# Editing a minibinder against a peptidyl-prolyl cis-trans isomerase

An arginine on one of the target's strands sat beside a hydrophobic pocket, with loops completing the site. The target was a peptidyl-prolyl cis-trans isomerase, and the binder was a three-helix protein of 66 residues. All structures and binding outcomes described here were computed, and none was measured.

Target sequence: MNKLFNCTLLVLLSSSILAQEIEKYLIETEIGEIELVVYPEQAPITVENFRVYVEKELYTNSSFFRVCTPENEADREIRIEVIQGGNVPDSLLLAPIPIETSQKTGIKHVDGTISMARLGPNSAQSSFFICINAQPELDHNGKRNPDGYGFAAFGKVTKGMELVKEIQSEEEVDQYLVNPVKIQSIKRMH

Starting binder sequence: MEDLILQRLLDKAIYAGMKNDFTDEEVEERWYELIEEYNEEHGTDLEVDSEEAEERLARAYARGLV

Modelled complex:
Amino acid sequence: MNKLFNCTLLVLLSSSILAQEIEKYLIETEIGEIELVVYPEQAPITVENFRVYVEKELYTNSSFFRVCTPENEADREIRIEVIQGGNVPDSLLLAPIPIETSQKTGIKHVDGTISMARLGPNSAQSSFFICINAQPELDHNGKRNPDGYGFAAFGKVTKGMELVKEIQSEEEVDQYLVNPVKIQSIKRMH
Amino acid sequence: MEDLILQRLLDKAIYAGMKNDFTDEEVEERWYELIEEYNEEHGTDLEVDSEEAEERLARAYARGLV
């Protein structure tokens, strides 16, 4: 008597694998707060870098300063929606870090993903961005950057996406905010 | 205002450099071309001296783009 085993058991086992270490952070801006988590087990280099900037209070008086919208991205072949911030004075920058690609980490660019800005693949330092909606062209093999490495996603917004979208809608000249939104602090939540 | 326009024109030069495998010097040359084109289109007088250009390029590379 051949009976097929039910595949339901395999689904339940895959759900339990998602329990992982996280670190919680609060971004305090002059217009409100954004809560996020980061994934130290998946992106240990990127998360350690972010943690050190936070511990040294280096994001204090940085800002959200650039926004990408459907309107101001209309002339680009590969379009994105993000807000970019975390501009630290050059004299306070830490060393660049090697990229941890989405292929290595499994962290994709979805709505609310926090990720590192960069030029060359291993050039990220302080500046980060937050995705609005899914941004798959920022993943490994995505076409936003022609080198194909994508960007180092390392966390996700858990509260305050309404504020993220408000920042995205602020007055700008060619993506740069006329009045950058000050980051008063970034603090780890215990 | 003019500062933000200069910055965006630099971003465009950097994107072109990524696409066409420019050297840092070729990116800078492209930036000056974009500034000249902007001035012709808008009747403006945007310019950047060599010391300011060096500082802006270094900052753009350190901050990165997305």
């Amino acid at each position: 008597m051949n009976k097929l085993f039910n595949c339901t058991l395999l689904v339940l086992l895959s759900s339990s694998i998602l329990a992982q270490e996280i670190e919680k952070y609060l971004i305090e801006t002059e217009i409100g707060e954004i809560e996020l988590v980061v994934y130290p087990e998946q992106a240990p280099i990127t998360v350690e870098n972010f943690r050190v900037y936070v511990e040294k209070e280096l994001y204090t008086n940085s800002s959200f300063f650039r926004v990408c919208t459907p309107e101001n991205e209309a002339d680009r072949e590969i379009r994105i929606e993000v807000i970019q911030g975390g501009n630290v004075p050059d004299s306070l920058l830490l060393a660049p870090i090697p990229i941890e690609t989405s292929q290595k980490t499994g962290i994709k660019h979805v709505d609310g993903t926090i990720s590192m800005a960069r030029l060359g693949p291993n050039s990220a330092q302080s500046s980060f961005f937050i995705c609005i909606n899914a941004q798959p062209e920022l993943d490994h093999n995505g076409k936003r950057n022609p080198d194909g490495y994508g960007f180092a996603a390392f966390g996700k917004v858990t509260k305050g996406m309404e504020l993220v979208k408000e920042i995205q809608s602020e007055e700008e000249v060619d993506q740069y905010l006329v009045n950058p939104v000050k980051i008063q602090s970034i603090k780890r939540m215990h | 205002m003019e500062d933000l326009i200069l910055q965006r024109l630099l971003d465009k030069a950097i994107y072109a450099g990524m696409k066409n495998d420019f050297t840092d010097e070729e990116v800078e040359e492209r930036w000056y071309e974009l500034i000249e084109e902007y001035n012709e289109e808008h009747g403006t007088d945007l310019e950047v001296d060599s010391e300011e250009a060096e500082e802006r390029l270094a900052r753009a590379y350190a901050r990165g783009l997305v």

The binder's first helix lay along the target's loops, while its C-terminal valine occupied the pocket near target Arg66. Each design was made from the running best and compared with it. Edited residues always belong to the binder.

## Arginine 8 to glutamine, aspartate 11 to glutamate, tyrosine 15 to isoleucine

In the first helix, Arg8 lay near the like-charged target Arg66, touched Asp174 and hydrogen-bonded to Gln175. Asp11 hydrogen-bonded to target Tyr176, while Tyr15 bonded to target Arg66 and rested against Arg76. Together, the edits gave much poorer predicted binding. No reliable bound arrangement emerged, perhaps because three hydrogen-bonding side chains changed at once.

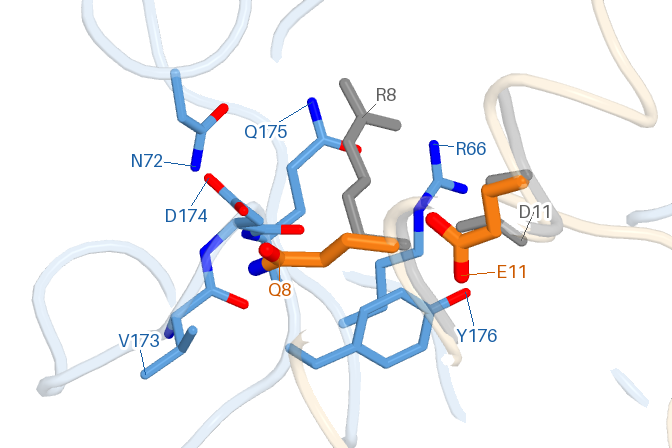
Arginine 8 to glutamine and aspartate 11 to glutamate, overlaid on the earlier pose near target Arg66, Gln175 and Tyr176, with old side chains gray, new ones orange and target residues blue. Throughout, dashed lines are the polar contacts of just the one model drawn; the text follows the consensus of the predictions, so the two can differ.

## Tyrosine 15 to tryptophan, tryptophan 31 to phenylalanine, arginine 59 to threonine

Tyr15 contacted target Arg66 and Arg76. Trp31, in the second helix, had no lasting target contact, and Arg59, in the third, grazed target Asp90. The result was a better predicted binder, which became the running best.

Trp15 gave up the hydrogen bond but lay against target Arg76 and Asn145, and Thr59 hydrogen-bonded to Asp90. Phe31 stayed off the interface, and binder Leu65 lost touch with target Leu119. The broader ring or the new bond may have helped, but neither was tested alone.

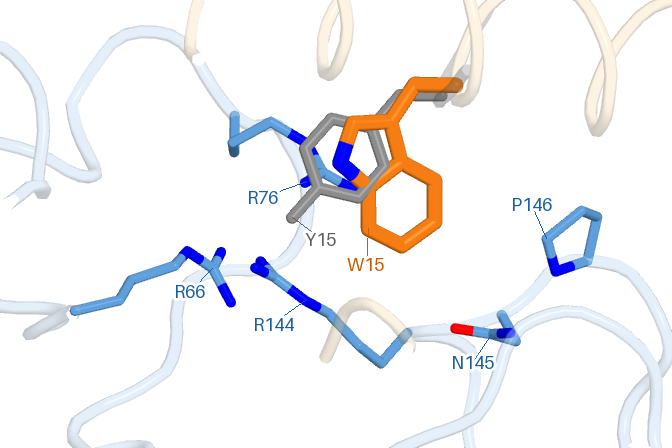
Tyrosine 15 to tryptophan, with target Arg66, Arg76 and Asn145.

## Arginine 8 to lysine, methionine 18 to isoleucine, valine 66 to isoleucine

Arg8 now also formed a salt bridge with target Asp75. Met18, in the first helix, touched target Leu119 and Pro146. Val66 nestled among target Ile80, Phe129, Leu138 and Phe151, with backbone hydrogen bonds to Arg66 and Arg144. This variant showed poorer predicted binding.

Lys8 kept only target Asp174, and Ile18 only Pro146, while Ile66 added Gln84 and Ala117. The losses at position 8 suggested that positive charge could not replace arginine's reach and hydrogen bonding, although any of the edits could have contributed.

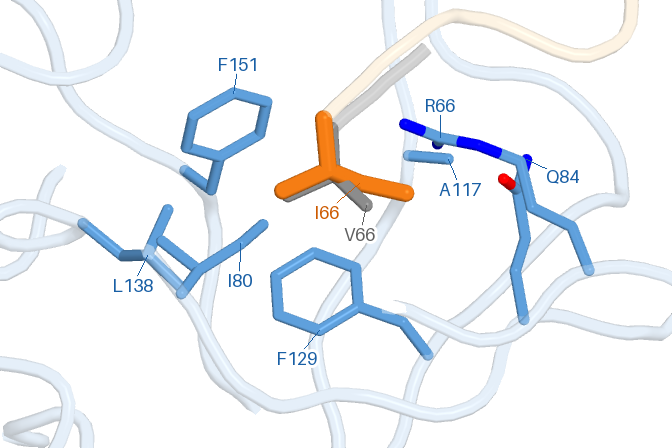
Valine 66 to isoleucine, with target Ile80, Gln84, Ala117, Phe129 and Phe151.

## Glutamine 7 to proline, alanine 16 to glutamate, lysine 19 to glutamate

Along the first helix, Gln7 rested on target Tyr176, Ala16 had no regular partner, and Lys19 brushed target Pro146. Introduced into this binder, the edits were about neutral for predicted binding and were not kept. Pro7 still met Tyr176 and both glutamates stayed peripheral, consistent with the unchanged outcome.

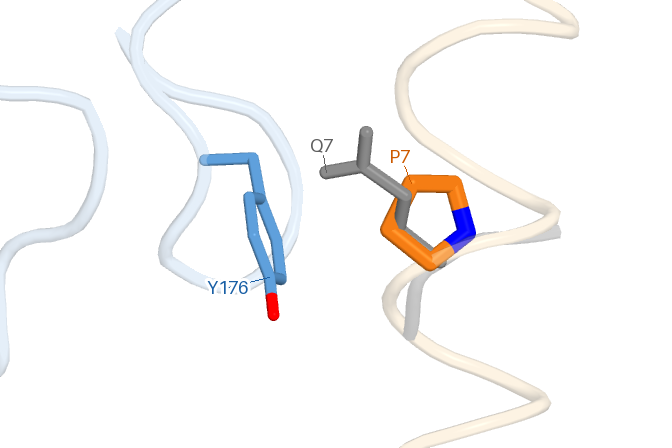
Glutamine 7 to proline, with target Tyr176.

## Threonine 59 to arginine, glycine 64 to glutamate, valine 66 to isoleucine

Thr59 hydrogen-bonded to target Asp90. In the binder's tail, the Gly64 backbone bonded to target Gln84, and Val66 filled the pocket. The overall prediction was much poorer binding. The complex could not be modelled with confidence; a charged side chain replacing the closely held glycine was one plausible cause.

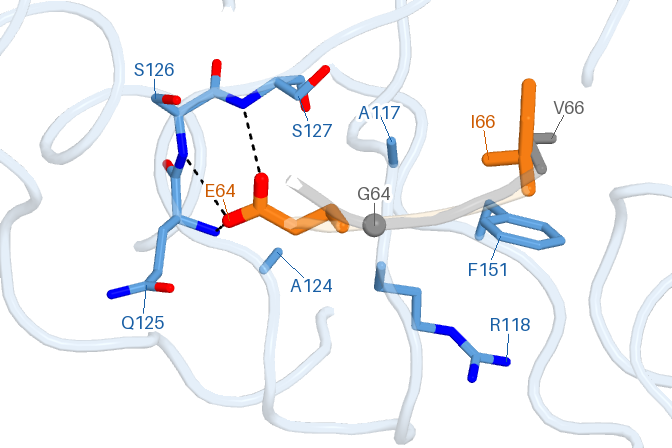
Valine 66 to isoleucine and glycine 64 to glutamate, with target Ala117, Arg118, Gln125 and Phe151.

## Leucine 4 to threonine, arginine 8 to leucine, tyrosine 61 to methionine

Leu4, early in the first helix, lay against target Val173, Tyr176 and Val178. Arg8 engaged target Asp75, Asp174 and Gln175, and Tyr61, in the third helix, covered target Leu119. These edits made a far worse binder in the model.

Thr4 only skimmed target Val173 and Tyr176, Leu8 retained just Asp174, and Met61 still reached Leu119. The first helix had probably lost both hydrophobic and polar support.

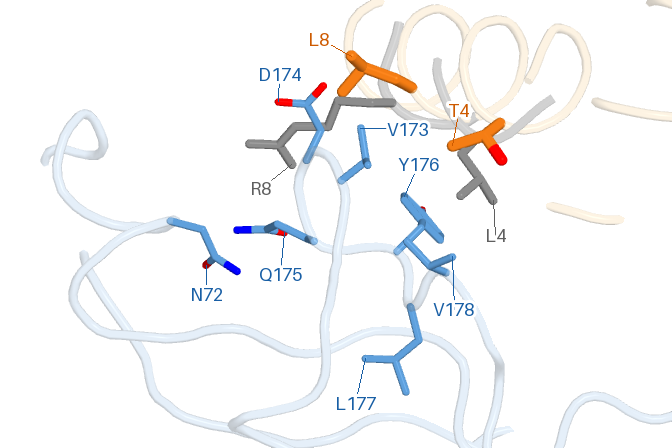
Arginine 8 to leucine and leucine 4 to threonine, with target Val173, Asp174, Gln175 and Tyr176.

## Tyrosine 61 to phenylalanine, glycine 64 to alanine, valine 66 to isoleucine

Tyr61 touched target Leu119, Gly64 bonded to target Gln84, and Val66 sat in the pocket. The variant showed weaker computed binding.

Phe61 and Ala64 preserved the old contacts, and Ala64 added target Ala117 and Arg118. Ile66 touched more of the pocket but lost its backbone bond to target Arg66. Extra bulk may have nudged the tail out of position.

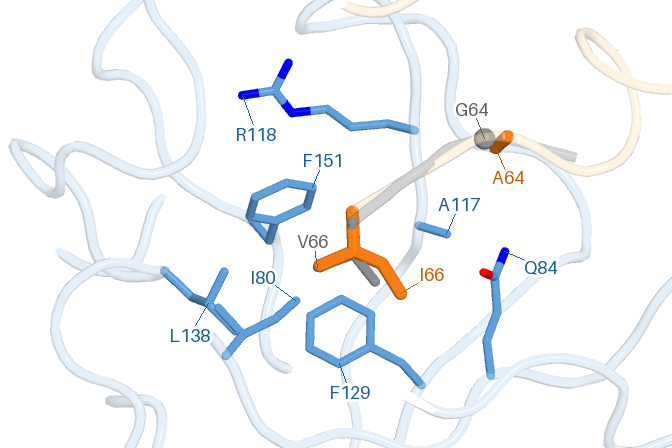
Valine 66 to isoleucine and glycine 64 to alanine, with target Gln84, Ala117, Arg118 and Phe129.

## Arginine 8 to leucine

Arg8 paired with target Asp75, touched Asp174 and hydrogen-bonded to Gln175, despite the nearby positive charge of target Arg66. On its own, this edit was a large setback for predicted binding.

Leu8 touched only target Asp174, although binder Leu65 regained target Leu119. Arginine's salt bridge and hydrogen bond apparently outweighed any repulsion, and their loss could account for much of the earlier decline involving Leu8.

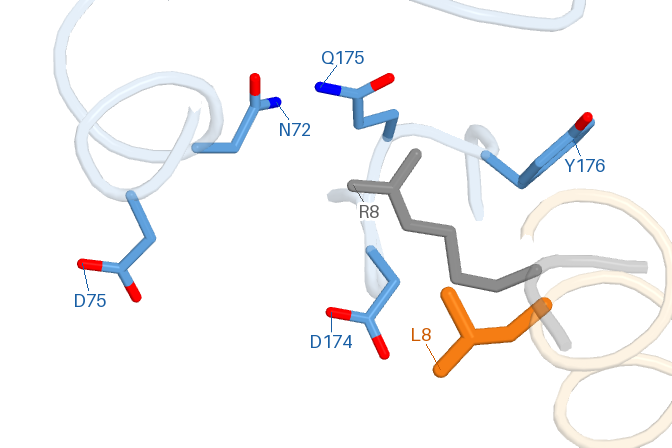
Arginine 8 to leucine, with target Asp75, Asp174 and Gln175.

## Glutamine 7 to proline, lysine 19 to glutamate, leucine 34 to isoleucine

Gln7 lay on target Tyr176, Lys19 grazed target Pro146, and Leu34, in the second helix, made no persistent target contact. The net prediction was improved binding, and this design became the running best.

The edited positions gained no partners, but binder Arg8 added a salt bridge to target Asp174 and contact with Tyr176. Pro7 and Glu19 had been neutral alongside Glu16, so adding Ile34 or retaining Ala16 may have mattered indirectly.

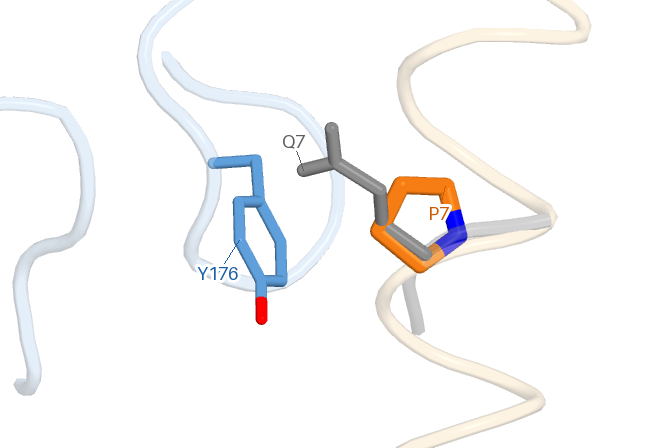
Glutamine 7 to proline, beside target Tyr176.

## Leucine 65 to phenylalanine

Leu65, in the tail, formed a hydrogen bond from its backbone to that of target Arg118. The edit produced a much worse predicted binder.

Binder Phe65 kept that bond and reached target Leu119. However, binder Leu4, Ile14 and Met18 lost contact with target Tyr176, Leu119 and Pro146, respectively. The larger ring may have displaced the first helix.

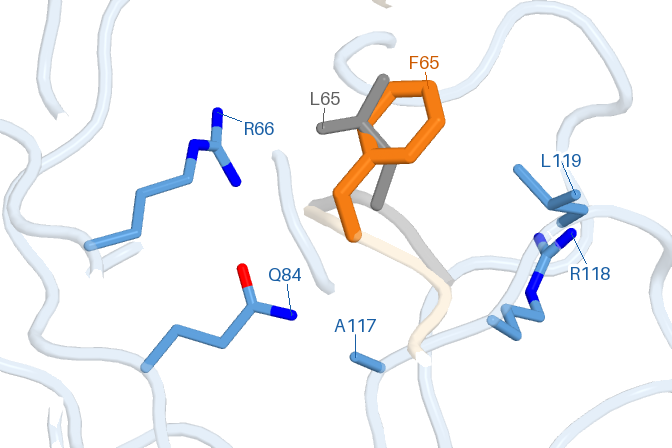
Leucine 65 to phenylalanine, with target Arg118 and Leu119.

## Tryptophan 15 to phenylalanine, leucine 65 to isoleucine, valine 66 to isoleucine

Trp15 now lay against target Arg76 and Arg144, Leu65 bonded to target Arg118, and Val66 held the pocket. This variant showed far poorer predicted binding.

Phe15 lost target Arg144, Ile65 kept its backbone bond, and Ile66 again lost the bond to target Arg66. A smaller ring and a reshaped tail may both have contributed.

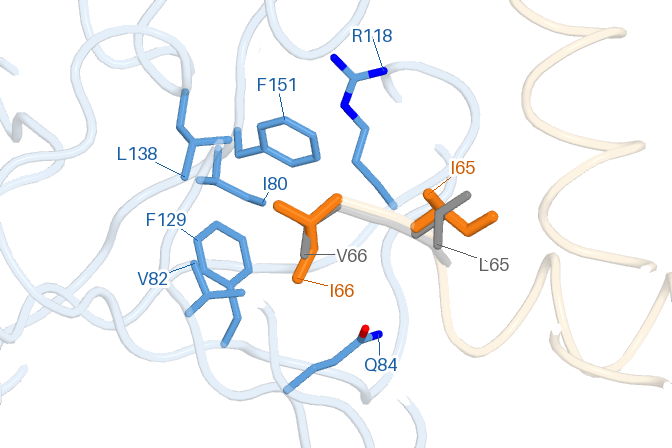
Valine 66 to isoleucine and leucine 65 to isoleucine, with target Ile80, Gln84, Arg118 and Phe129.

## Lysine 12 to glutamate, tryptophan 15 to glutamate, glycine 64 to glutamate

Lys12, in the first helix, brushed target Asp174. Trp15 contacted target Arg76 and Arg144, and Gly64 bonded to target Gln84. The three glutamates were a major setback for modelled binding. No dependable placement was found. Repulsion from target aspartates, loss of the ring and crowding of the tail were all possible causes.

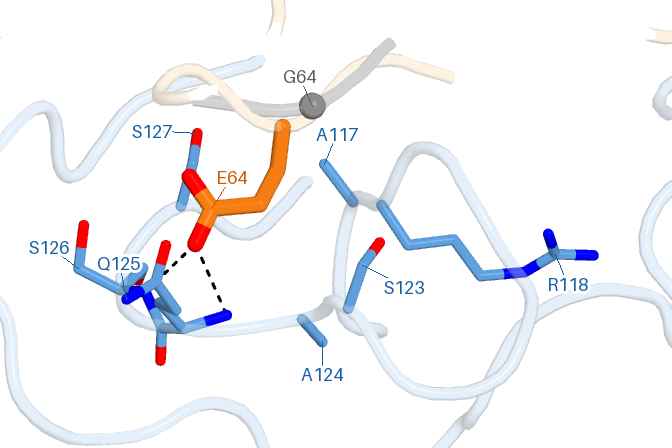
Glycine 64 to glutamate, with target Ala117, Arg118, Gln125 and Ser127.

## Tryptophan 15 to tyrosine, methionine 18 to tryptophan, valine 66 to phenylalanine

Trp15 rested on target Arg76 and Arg144, Met18 touched target Pro146, and Val66 occupied the pocket. The combined prediction was much weaker binding. The binder's position became uncertain, possibly because phenylalanine overfilled the pocket, although that edit was not isolated.

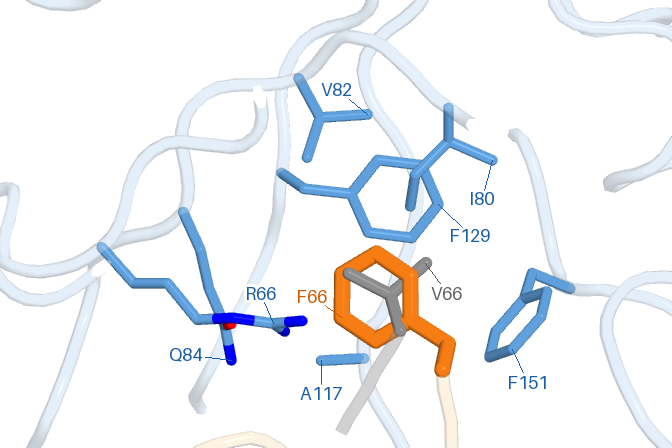
Valine 66 to phenylalanine, with target Arg66, Ile80, Val82, Phe129 and Phe151.

## Aspartate 3 to lysine

Asp3, near the start of the first helix, had no stable target contact. The edit yielded a better predicted binder and was carried into the running best.

Lys3 also stayed clear of the target. Elsewhere, binder Ile5 gained target Val173, and binder Lys12 formed a salt bridge with target Asp75. Binder Leu4 lost target Tyr176, binder Ile14 lost Leu119, and binder Arg8 lost its hydrogen bond to Gln175. The charge reversal may have suited the target's acidic loops, but no direct contact explained the gain.

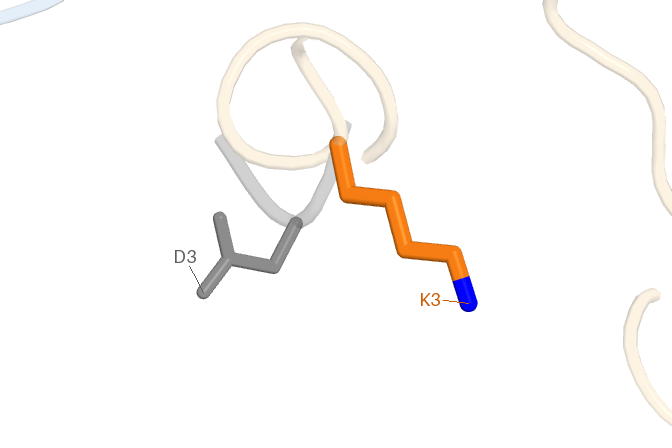
Aspartate 3 to lysine, with no target residue near enough to be drawn.

## Valine 66 to isoleucine

Val66 sat among target Ile80, Phe129, Leu138 and Phe151, with backbone bonds to Arg66 and Arg144. The single-edit variant showed poorer predicted binding.

Ile66 kept those contacts and added target Gln84 and Ala117, but binder Lys12 lost its salt bridge with target Asp75. Valine probably already filled the available space, so an extra carbon added contact without improving the fit.

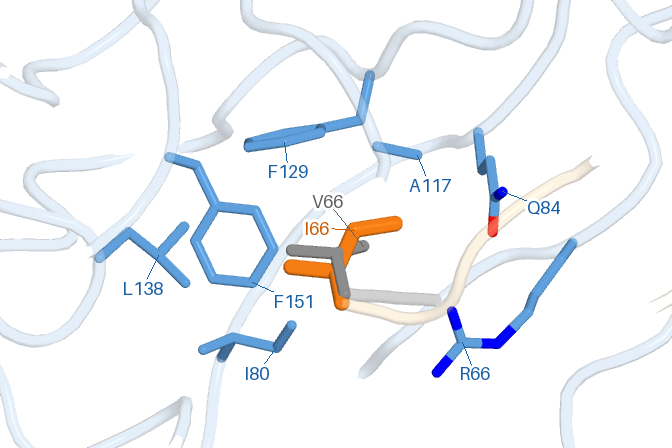
Valine 66 to isoleucine, with target Arg66, Gln84, Ala117, Phe129 and Phe151.

## Proline 7 to methionine, aspartate 11 to glutamate, lysine 12 to phenylalanine

Pro7 and Asp11 both lay against target Tyr176. Asp11 also hydrogen-bonded to it and now formed a salt bridge with target Arg66, while Lys12 paired with target Asp75. These edits were a severe setback for predicted binding. No trustworthy complex resulted, perhaps because one charge pair was removed and the other's geometry changed.

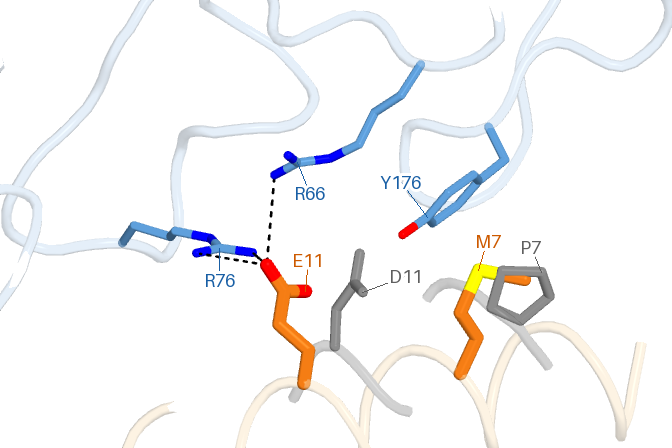
Aspartate 11 to glutamate and proline 7 to methionine, with target Arg66, Arg76 and Tyr176.

## Lysine 12 to threonine, methionine 18 to asparagine, arginine 63 to serine

Lys12 paired with target Asp75, and Met18 skimmed target Asn145 and Pro146. Arg63, ending the third helix, lay against target Phe65 and Asn87. The prediction for this set was much poorer binding.

Thr12 lost its partner, Asn18 hydrogen-bonded to target Asn145, and Ser63 exchanged its packing for a backbone bond to target Ser127. Binder Leu4, Ile5 and Arg8 also shed contacts. The new bonds seemingly could not repay the lost salt bridge and packing.

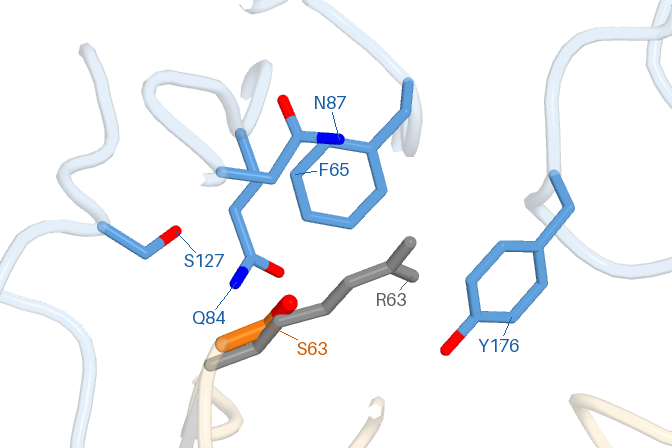
Arginine 63 to serine, with target Phe65, Asn87 and Ser127.

## The best design and what the target favored

The best design was the one that introduced Lys3. It also carried Pro7, Trp15, Glu19, Phe31, Ile34 and Thr59, and its predicted binding was far better than that of the start, with a confidently modelled interface.

Final binder sequence: MEKLILPRLLDKAIWAGMENDFTDEEVEERFYEIIEEYNEEHGTDLEVDSEEAEERLATAYARGLV

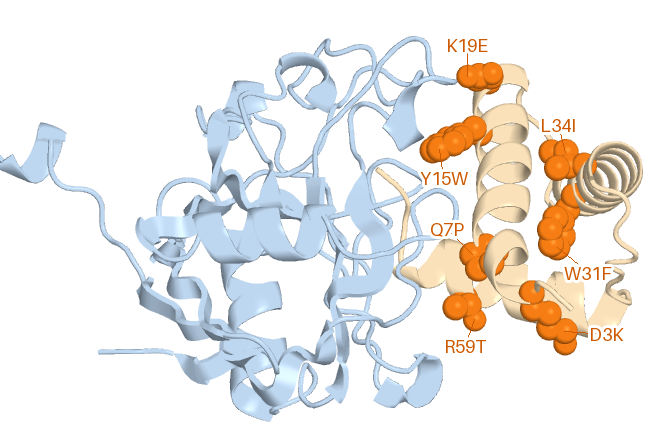
The final complex, with the target pale blue, the binder pale orange and side chains differing from the start shown as orange spheres.

The predictions favored a compact tail of Gly64, Leu65 and Val66, with backbone bonds to target Gln84, Arg118, Arg66 and Arg144, and valine in the hydrophobic pocket. Phenylalanine at binder position 65 and isoleucine at 66 each lowered predicted binding alone. Glycine 64 was replaced only in combinations, all unfavorable.

On the first helix, the clearest preference was for Arg8, reaching target Asp75 and Asp174. Less direct evidence supported Asp11 against target Arg66 and Tyr176, Lys12 against Asp75, hydrophobic residues at 4 and 5 against Val173, and a broad ring at 15 against Arg76. Lysine was preferred to aspartate at binder position 3. On the third helix, Tyr61 covered target Leu119, and Arg63 covered target Phe65 and Asn87. Overall, the predictions argued against enlarging the tail or giving up the first helix's charge pairs, even when new contacts appeared in exchange.